The site studied here, on pyridoxamine 5'-phosphate oxidase from Amycolatopsis, poses a mixed chemical problem. Its strands and loops set greasy side chains beside exposed backbone and a charged lysine, so a binder must cover nonpolar surface while compensating polar groups for the water they lose.

Target sequence: MGGSRAESLSHGECLRLLGRAGVGRVVYTKHAMPAIDLVAYTMREGAVIIRSPGDSELPAAVRNAVVAFQADRLSADLADGWTVSVVGHATEISDRTEVTELAALPELSAPPPWATSGADRFLKITVKLASGTRMGDGR

Starting minibinder, 63 residues: MTKEEQLKEVLDFAVDFLEQQADYARKLIEQGNSPEDMENVAMSVSKGLKQFKKRVLEILEQD

All structures and binding effects here are computed, and none is measured. Each step mutates the parent, meaning the best binder so far. Residues belong to the binder unless marked as the target's.

## Step 1: Position 13

Q: What does Phe13 to Tyr do in helix 1?

A: It is computed to be favorable and joins the parent. The ring still rests against target Thr29, Ala32, Met33 and Pro34, and now hydrogen-bonds to that threonine, a likely source of the gain. Tyr24 also picks up target Gly88.

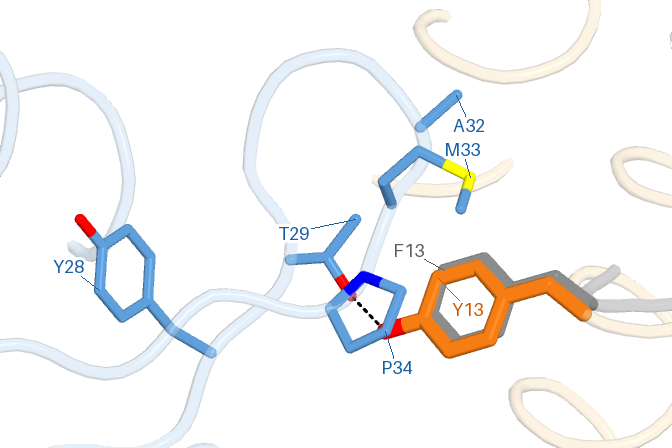
Phe13 to Tyr, old side chain gray and new orange, with target Thr29, Ala32, Met33 and Pro34 in blue. These views use one predicted model apiece and draw its polar contacts as dashes; the text follows the consensus of the predictions, so the two can differ.

## Step 2: Position 44

Q: How does Ser44 to Val fare in helix 2?

A: It is computed to be strongly unfavorable. Serine lies against target Ala65 and Val66, hydrogen-bonding to the latter's backbone. With valine, no reliable binding mode is predicted, probably because it adds bulk and cannot make that bond.

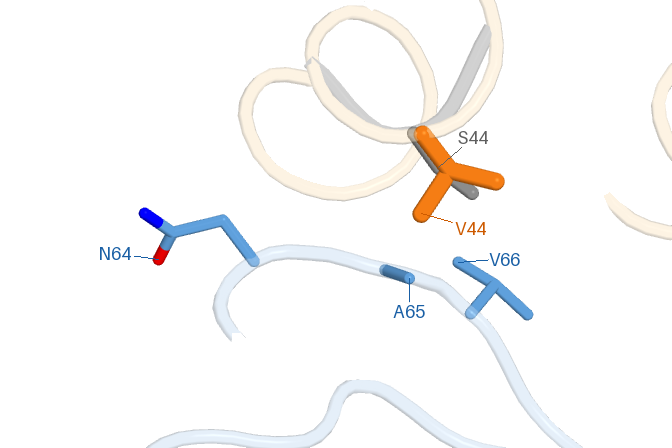
Ser44 to Val, overlaid on the parent's pose, near target Ala65 and Val66.

## Step 3: Positions 47, 51 and 52

Q: What if helix 2 takes Lys47 to Met, Gln51 to Glu and Phe52 to Arg?

A: The set is computed to be highly unfavorable, leaving the binder's placement uncertain. In the parent, Lys47 hydrogen-bonds to the backbone of target Ala60 and Arg63, Gln51 does so at target His31 and Ala32, and Phe52 leans on that last alanine. No single mutation can be blamed.

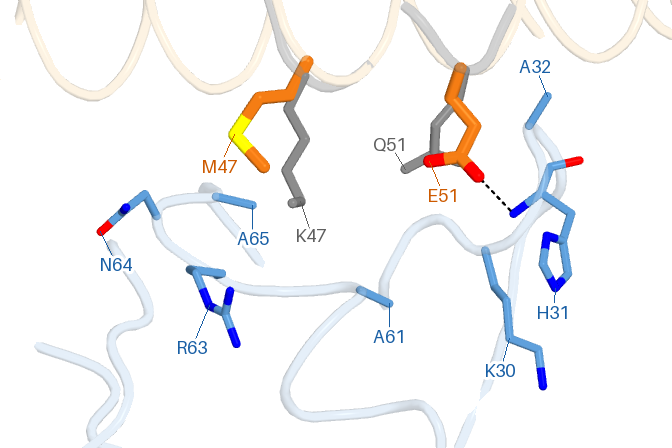
Lys47 to Met and Gln51 to Glu, near target His31, Ala32 and Arg63.

## Step 4: Position 24

Q: What follows from Tyr24 to Ala in helix 1?

A: This is computed to be very unfavorable. Tyrosine spans target Val66, Val87, Gly88, Lys128 and Leu129. A methyl group presumably cannot cover that broad strand surface, and no convincing complex emerges.

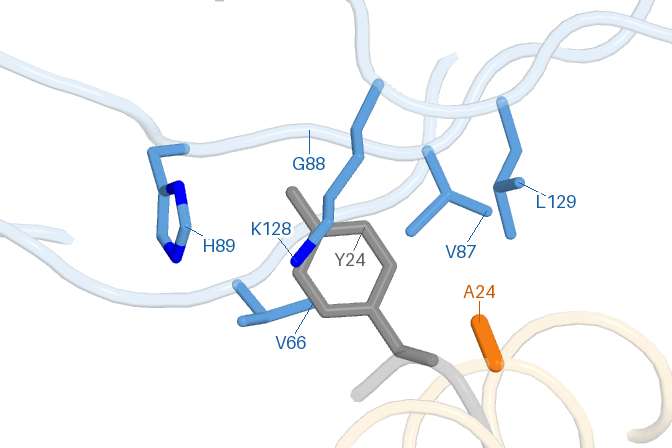
Tyr24 to Ala, with target Val66, Val87, Lys128 and Leu129.

## Step 5: Position 9

Q: What about Glu9 to Pro in helix 1?

A: It is computed to be strongly favorable and is carried forward. Glutamate has no lasting target contact, and proline only grazes target Met33. The contacts do not explain so large a gain, especially from a residue that usually strains helices.

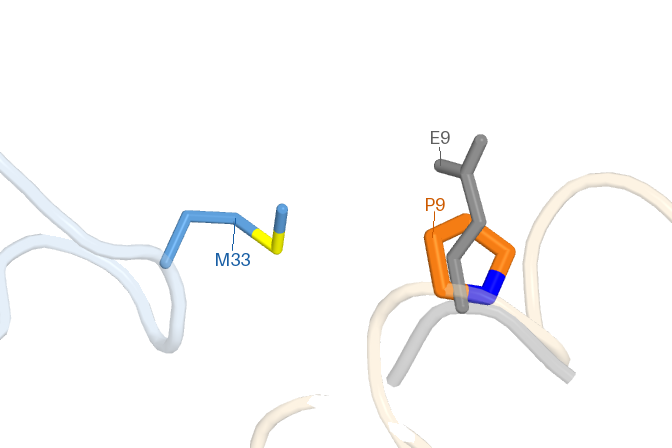
Glu9 to Pro, beside target Met33.

## Step 6: Position 37

Q: How does helix 2 respond to Asp37 to Gln?

A: The mutation is computed to be sharply unfavorable, with no dependable bound structure. Aspartate forms a salt bridge with target Lys128. Glutamine is polar but neutral, which suggests that the charge matters.

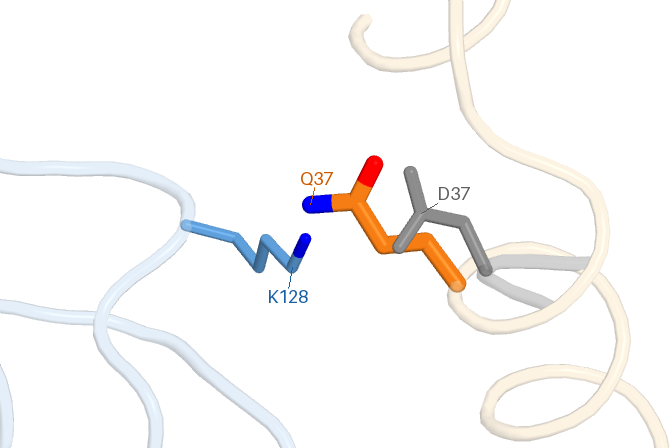
Asp37 to Gln, overlaid on the parent's pose, beside target Lys128.

## Step 7: Positions 9, 13 and 24

Q: What do Pro9 to Gln, Tyr13 to Leu and Tyr24 to Phe do in helix 1?

A: Together they are computed to be very unfavorable, and the binder cannot be placed reliably. The proline goes, as do the ring that bonds to target Thr29 and the hydroxyl on the ring covering target Val66. Any of these losses could contribute.

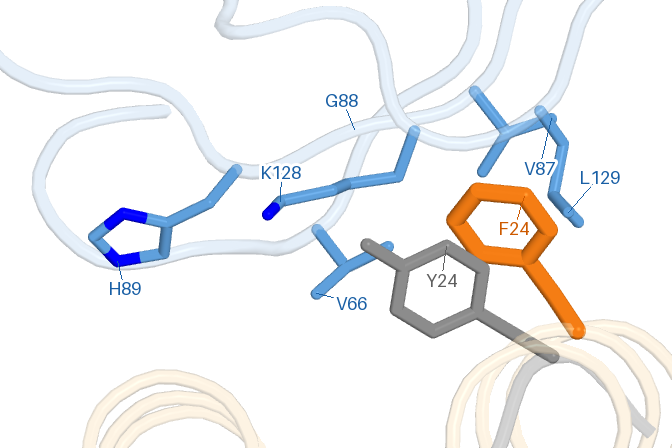
Tyr24 to Phe, overlaid on the parent's pose, with target Val66, Val87 and Leu129.

## Step 8: Positions 27, 40 and 44

Q: What comes of Lys27 to Trp in helix 1, with Asn40 to Tyr and Ser44 to Trp in helix 2?

A: The trio is computed to be highly unfavorable. The original residues meet target Leu129, His89 and Val66, respectively, while the variant yields no trustworthy complex. Large rings may crowd these strands.

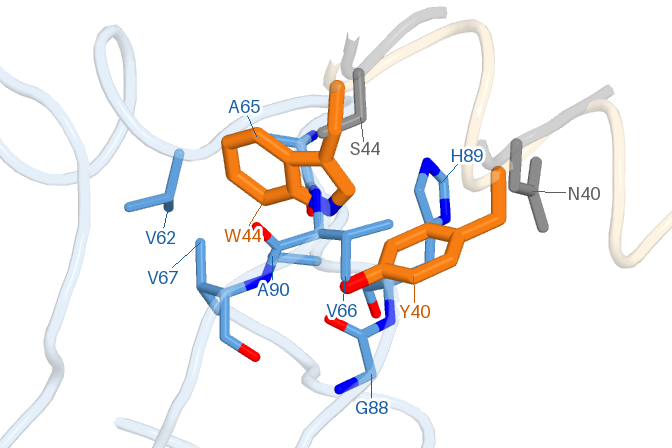
Ser44 to Trp and Asn40 to Tyr, overlaid on the parent's pose, near target Val66 and His89.

## Step 9: Positions 9, 13 and 40

Q: And Pro9 to Gln, Tyr13 to Phe and Asn40 to Tyr, across both helices?

A: These are computed to be strongly unfavorable, leaving the binding geometry unresolved. They remove the proline and the hydroxyl that bonds to target Thr29, and add bulk beside target His89. Undoing two earlier gains is a plausible cause.

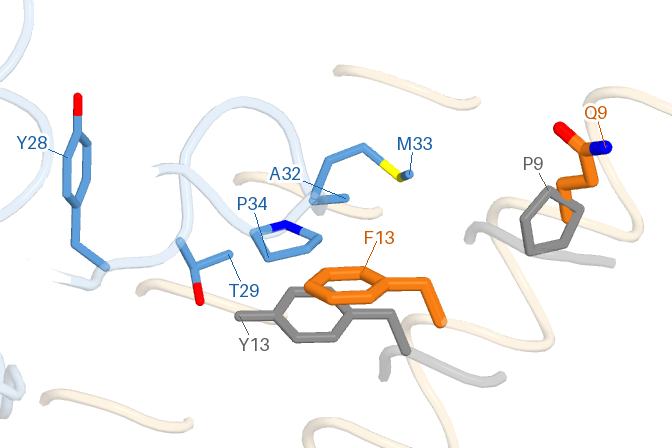
Tyr13 to Phe and Pro9 to Gln, near target Thr29 and Met33.

## Step 10: Positions 10, 13 and 52

Q: How do Val10 to Ile and Tyr13 to Ser in helix 1 combine with Phe52 to Trp in helix 2?

A: The combination is computed to be very unfavorable. Ile10, like valine, only brushes target Ala32 and Met33. Ser13 trades tyrosine's packing and bond to target Thr29 for a backbone bond at target Ala32, which Trp52 now scarcely reaches. Tyr24 also loses target Gly88. Reduced packing may explain the result.

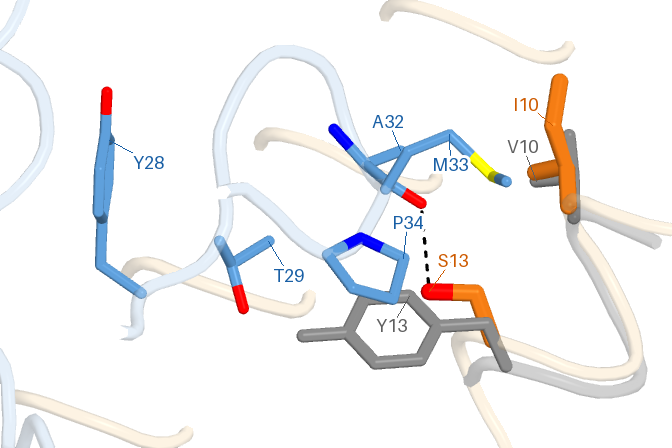
Tyr13 to Ser and Val10 to Ile, with target Thr29, Ala32 and Met33.

## Step 11: Position 16

Q: What does Asp16 to Phe do in helix 1?

A: It is computed to be neutral, so the parent stands. Neither side chain holds a steady contact with the target.

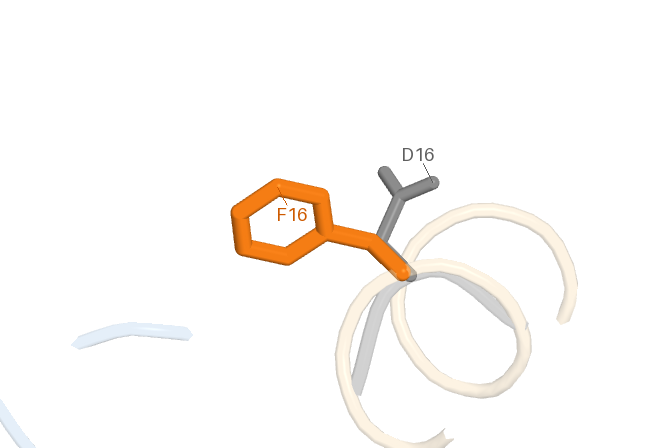
Asp16 to Phe, with no target residue close enough to draw.

## Step 12: Positions 16, 21 and 33

Q: What if Asp16 to Phe comes with Gln21 to His in helix 1 and Asn33 to Ala in the loop?

A: The set is computed to be favorable, and all three enter the parent. His21 settles against target Val66, which glutamine only skims, though Tyr24 loses target Gly88. Positions 16 and 33 make no steady contact before or after. Histidine may contribute, but is never tested alone.

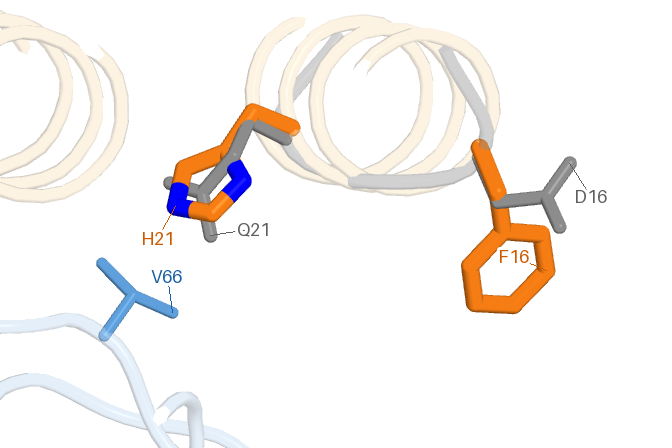
Gln21 to His and Asp16 to Phe, with target Val66.

## Step 13: Leucine at 51

Q: How does Gln51 to Leu fare in helix 2?

A: It is computed to be about neutral and is not kept. Leucine gives up the backbone bonds to target His31 and Ala32 and only brushes that region. Lys47 switches from packing against target Ala61 to bonding with its backbone, perhaps compensating.

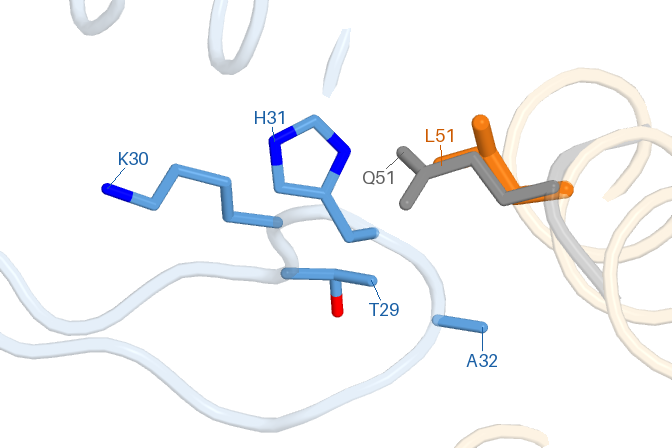
Gln51 to Leu, near target Thr29, His31 and Ala32.

## Step 14: Methionine at 51

Q: And Gln51 to Met?

A: This is also computed to be neutral, and glutamine stays. Methionine exchanges the backbone bonds for packing against target Thr29. Gln31 and Lys47 gain backbone bonds to target Lys128 and Ala61, respectively, with no net predicted benefit.

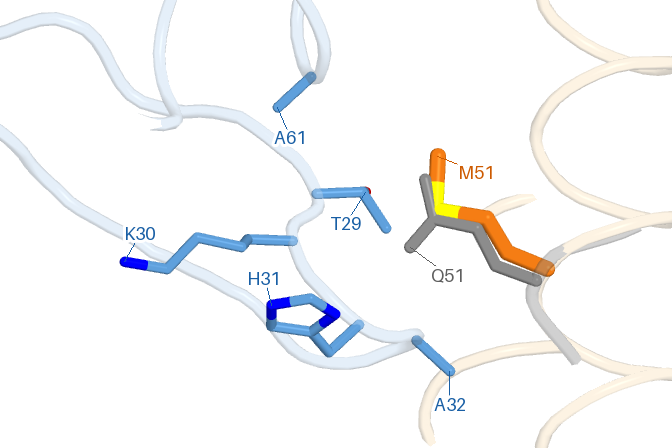
Gln51 to Met, near target Thr29, Ala32 and Ala61.

## Step 15: Tyrosine at 37

Q: What follows from Asp37 to Tyr in helix 2?

A: It is computed to be unfavorable. Tyrosine lies along target Lys128 and hydrogen-bonds to it, while Met43 gains packing against target Asn64. These contacts apparently fall short of replacing the salt bridge.

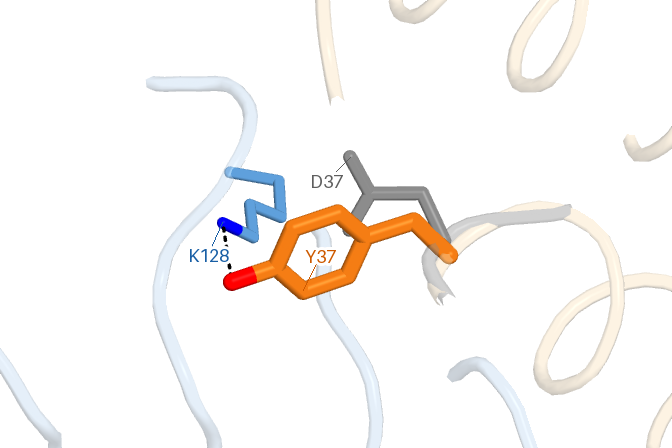
Asp37 to Tyr, beside target Lys128.

## Step 16: Glutamate at 51

Q: What does Gln51 to Glu do alone?

A: It is computed to make little difference and is not adopted. Glutamate stays against target Ala32 without the backbone bonds. Although the parent has changed, this suggests that the loss in step 3 involves position 47 or 52.

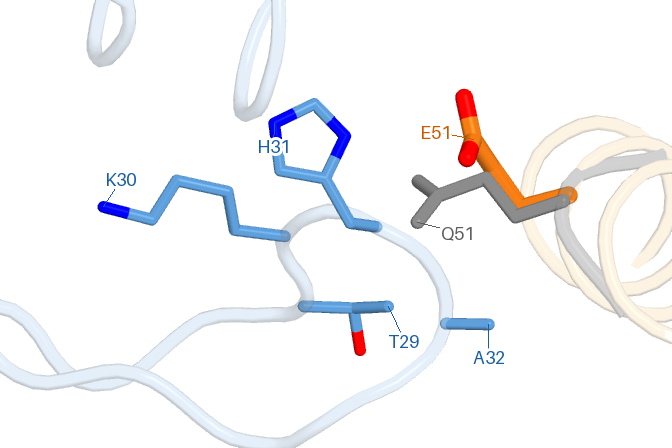
Gln51 to Glu, near target His31 and Ala32.

## Step 17: Positions 17, 37 and 43

Q: What about Phe17 to Tyr in helix 1, with Asp37 to Leu and Met43 to His in helix 2?

A: The group is computed to be highly unfavorable. Positions 17 and 43 remain marginal contacts, while Leu37 replaces the salt bridge with packing against target His89 and Lys128. Tyr24 gains packing and a hydrogen bond at that histidine, and Lys47 loses target Ala61. The missing charge is a likely cause, though not isolated here.

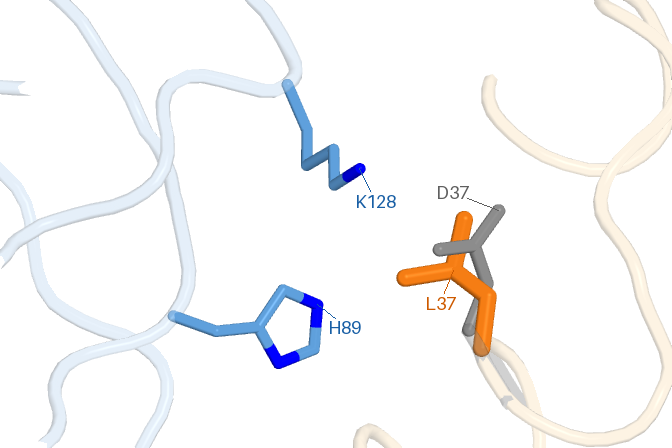
Asp37 to Leu, with target His89 and Lys128.

## Step 18: Position 40

Q: How does helix 2 respond to Asn40 to His?

A: The swap is computed to be neutral, leaving the parent unchanged. Both residues rest against target His89, and new packing between Met43 and target Asn64 brings no evident gain.

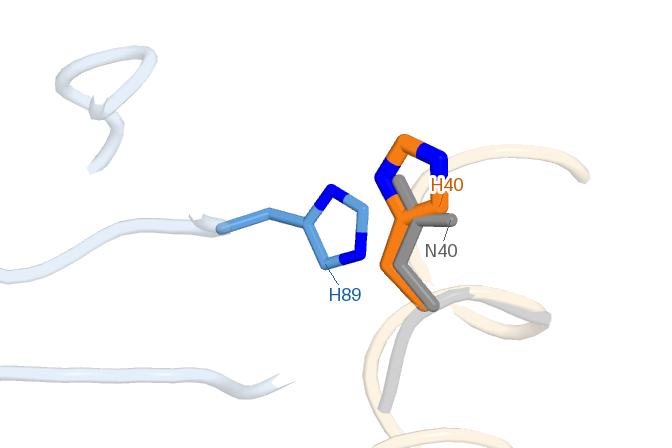
Asn40 to His, beside target His89.

## Step 19: Position 21

Q: What comes of His21 to Trp in helix 1?

A: It is computed to be strongly unfavorable. Tryptophan still meets target Val66, but Ser44 loses its packing against target Ala65 and Val66. The larger ring may hold helix 2 away from the strand.

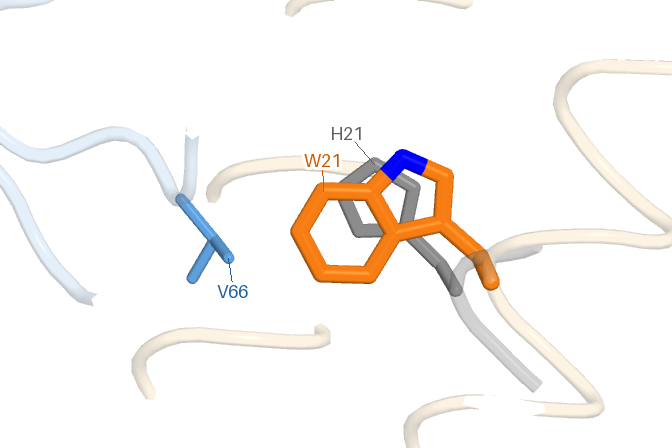
His21 to Trp, beside target Val66.

## What this target wants

The best design comes from step 12 and is predicted to bind far better than the start. It carries Glu9 to Pro, Phe13 to Tyr, Asp16 to Phe, Gln21 to His and Asn33 to Ala.

Final sequence: MTKEEQLKPVLDYAVFFLEQHADYARKLIEQGASPEDMENVAMSVSKGLKQFKKRVLEILEQD

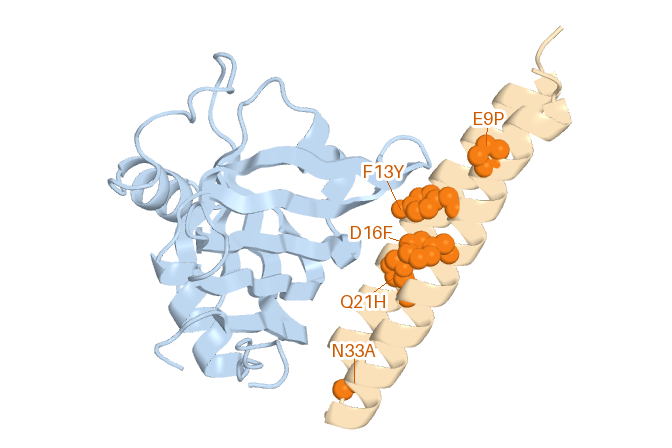
The final complex, target pale blue and binder pale orange, with side chains that differ from the start as orange spheres.

On helix 1, the predictions favor tyrosine at 13 to combine packing with a bond to target Thr29, the broad ring of Tyr24 over the target's strands, and a modest side chain such as histidine at 21. They also favor Pro9, for reasons the contacts leave unclear.

On helix 2, they favor a negative charge at 37 facing target Lys128 and a small hydrogen-bonding residue at 44 against target Val66. Lys47 and Phe52 seem worth keeping, though the evidence comes only from combined mutations. Position 51 tolerates varied chemistry, and position 40 accepts histidine.

The predictions argue against shrinking the two tyrosines, neutralizing Asp37, enlarging Ser44 or placing tryptophan at 21.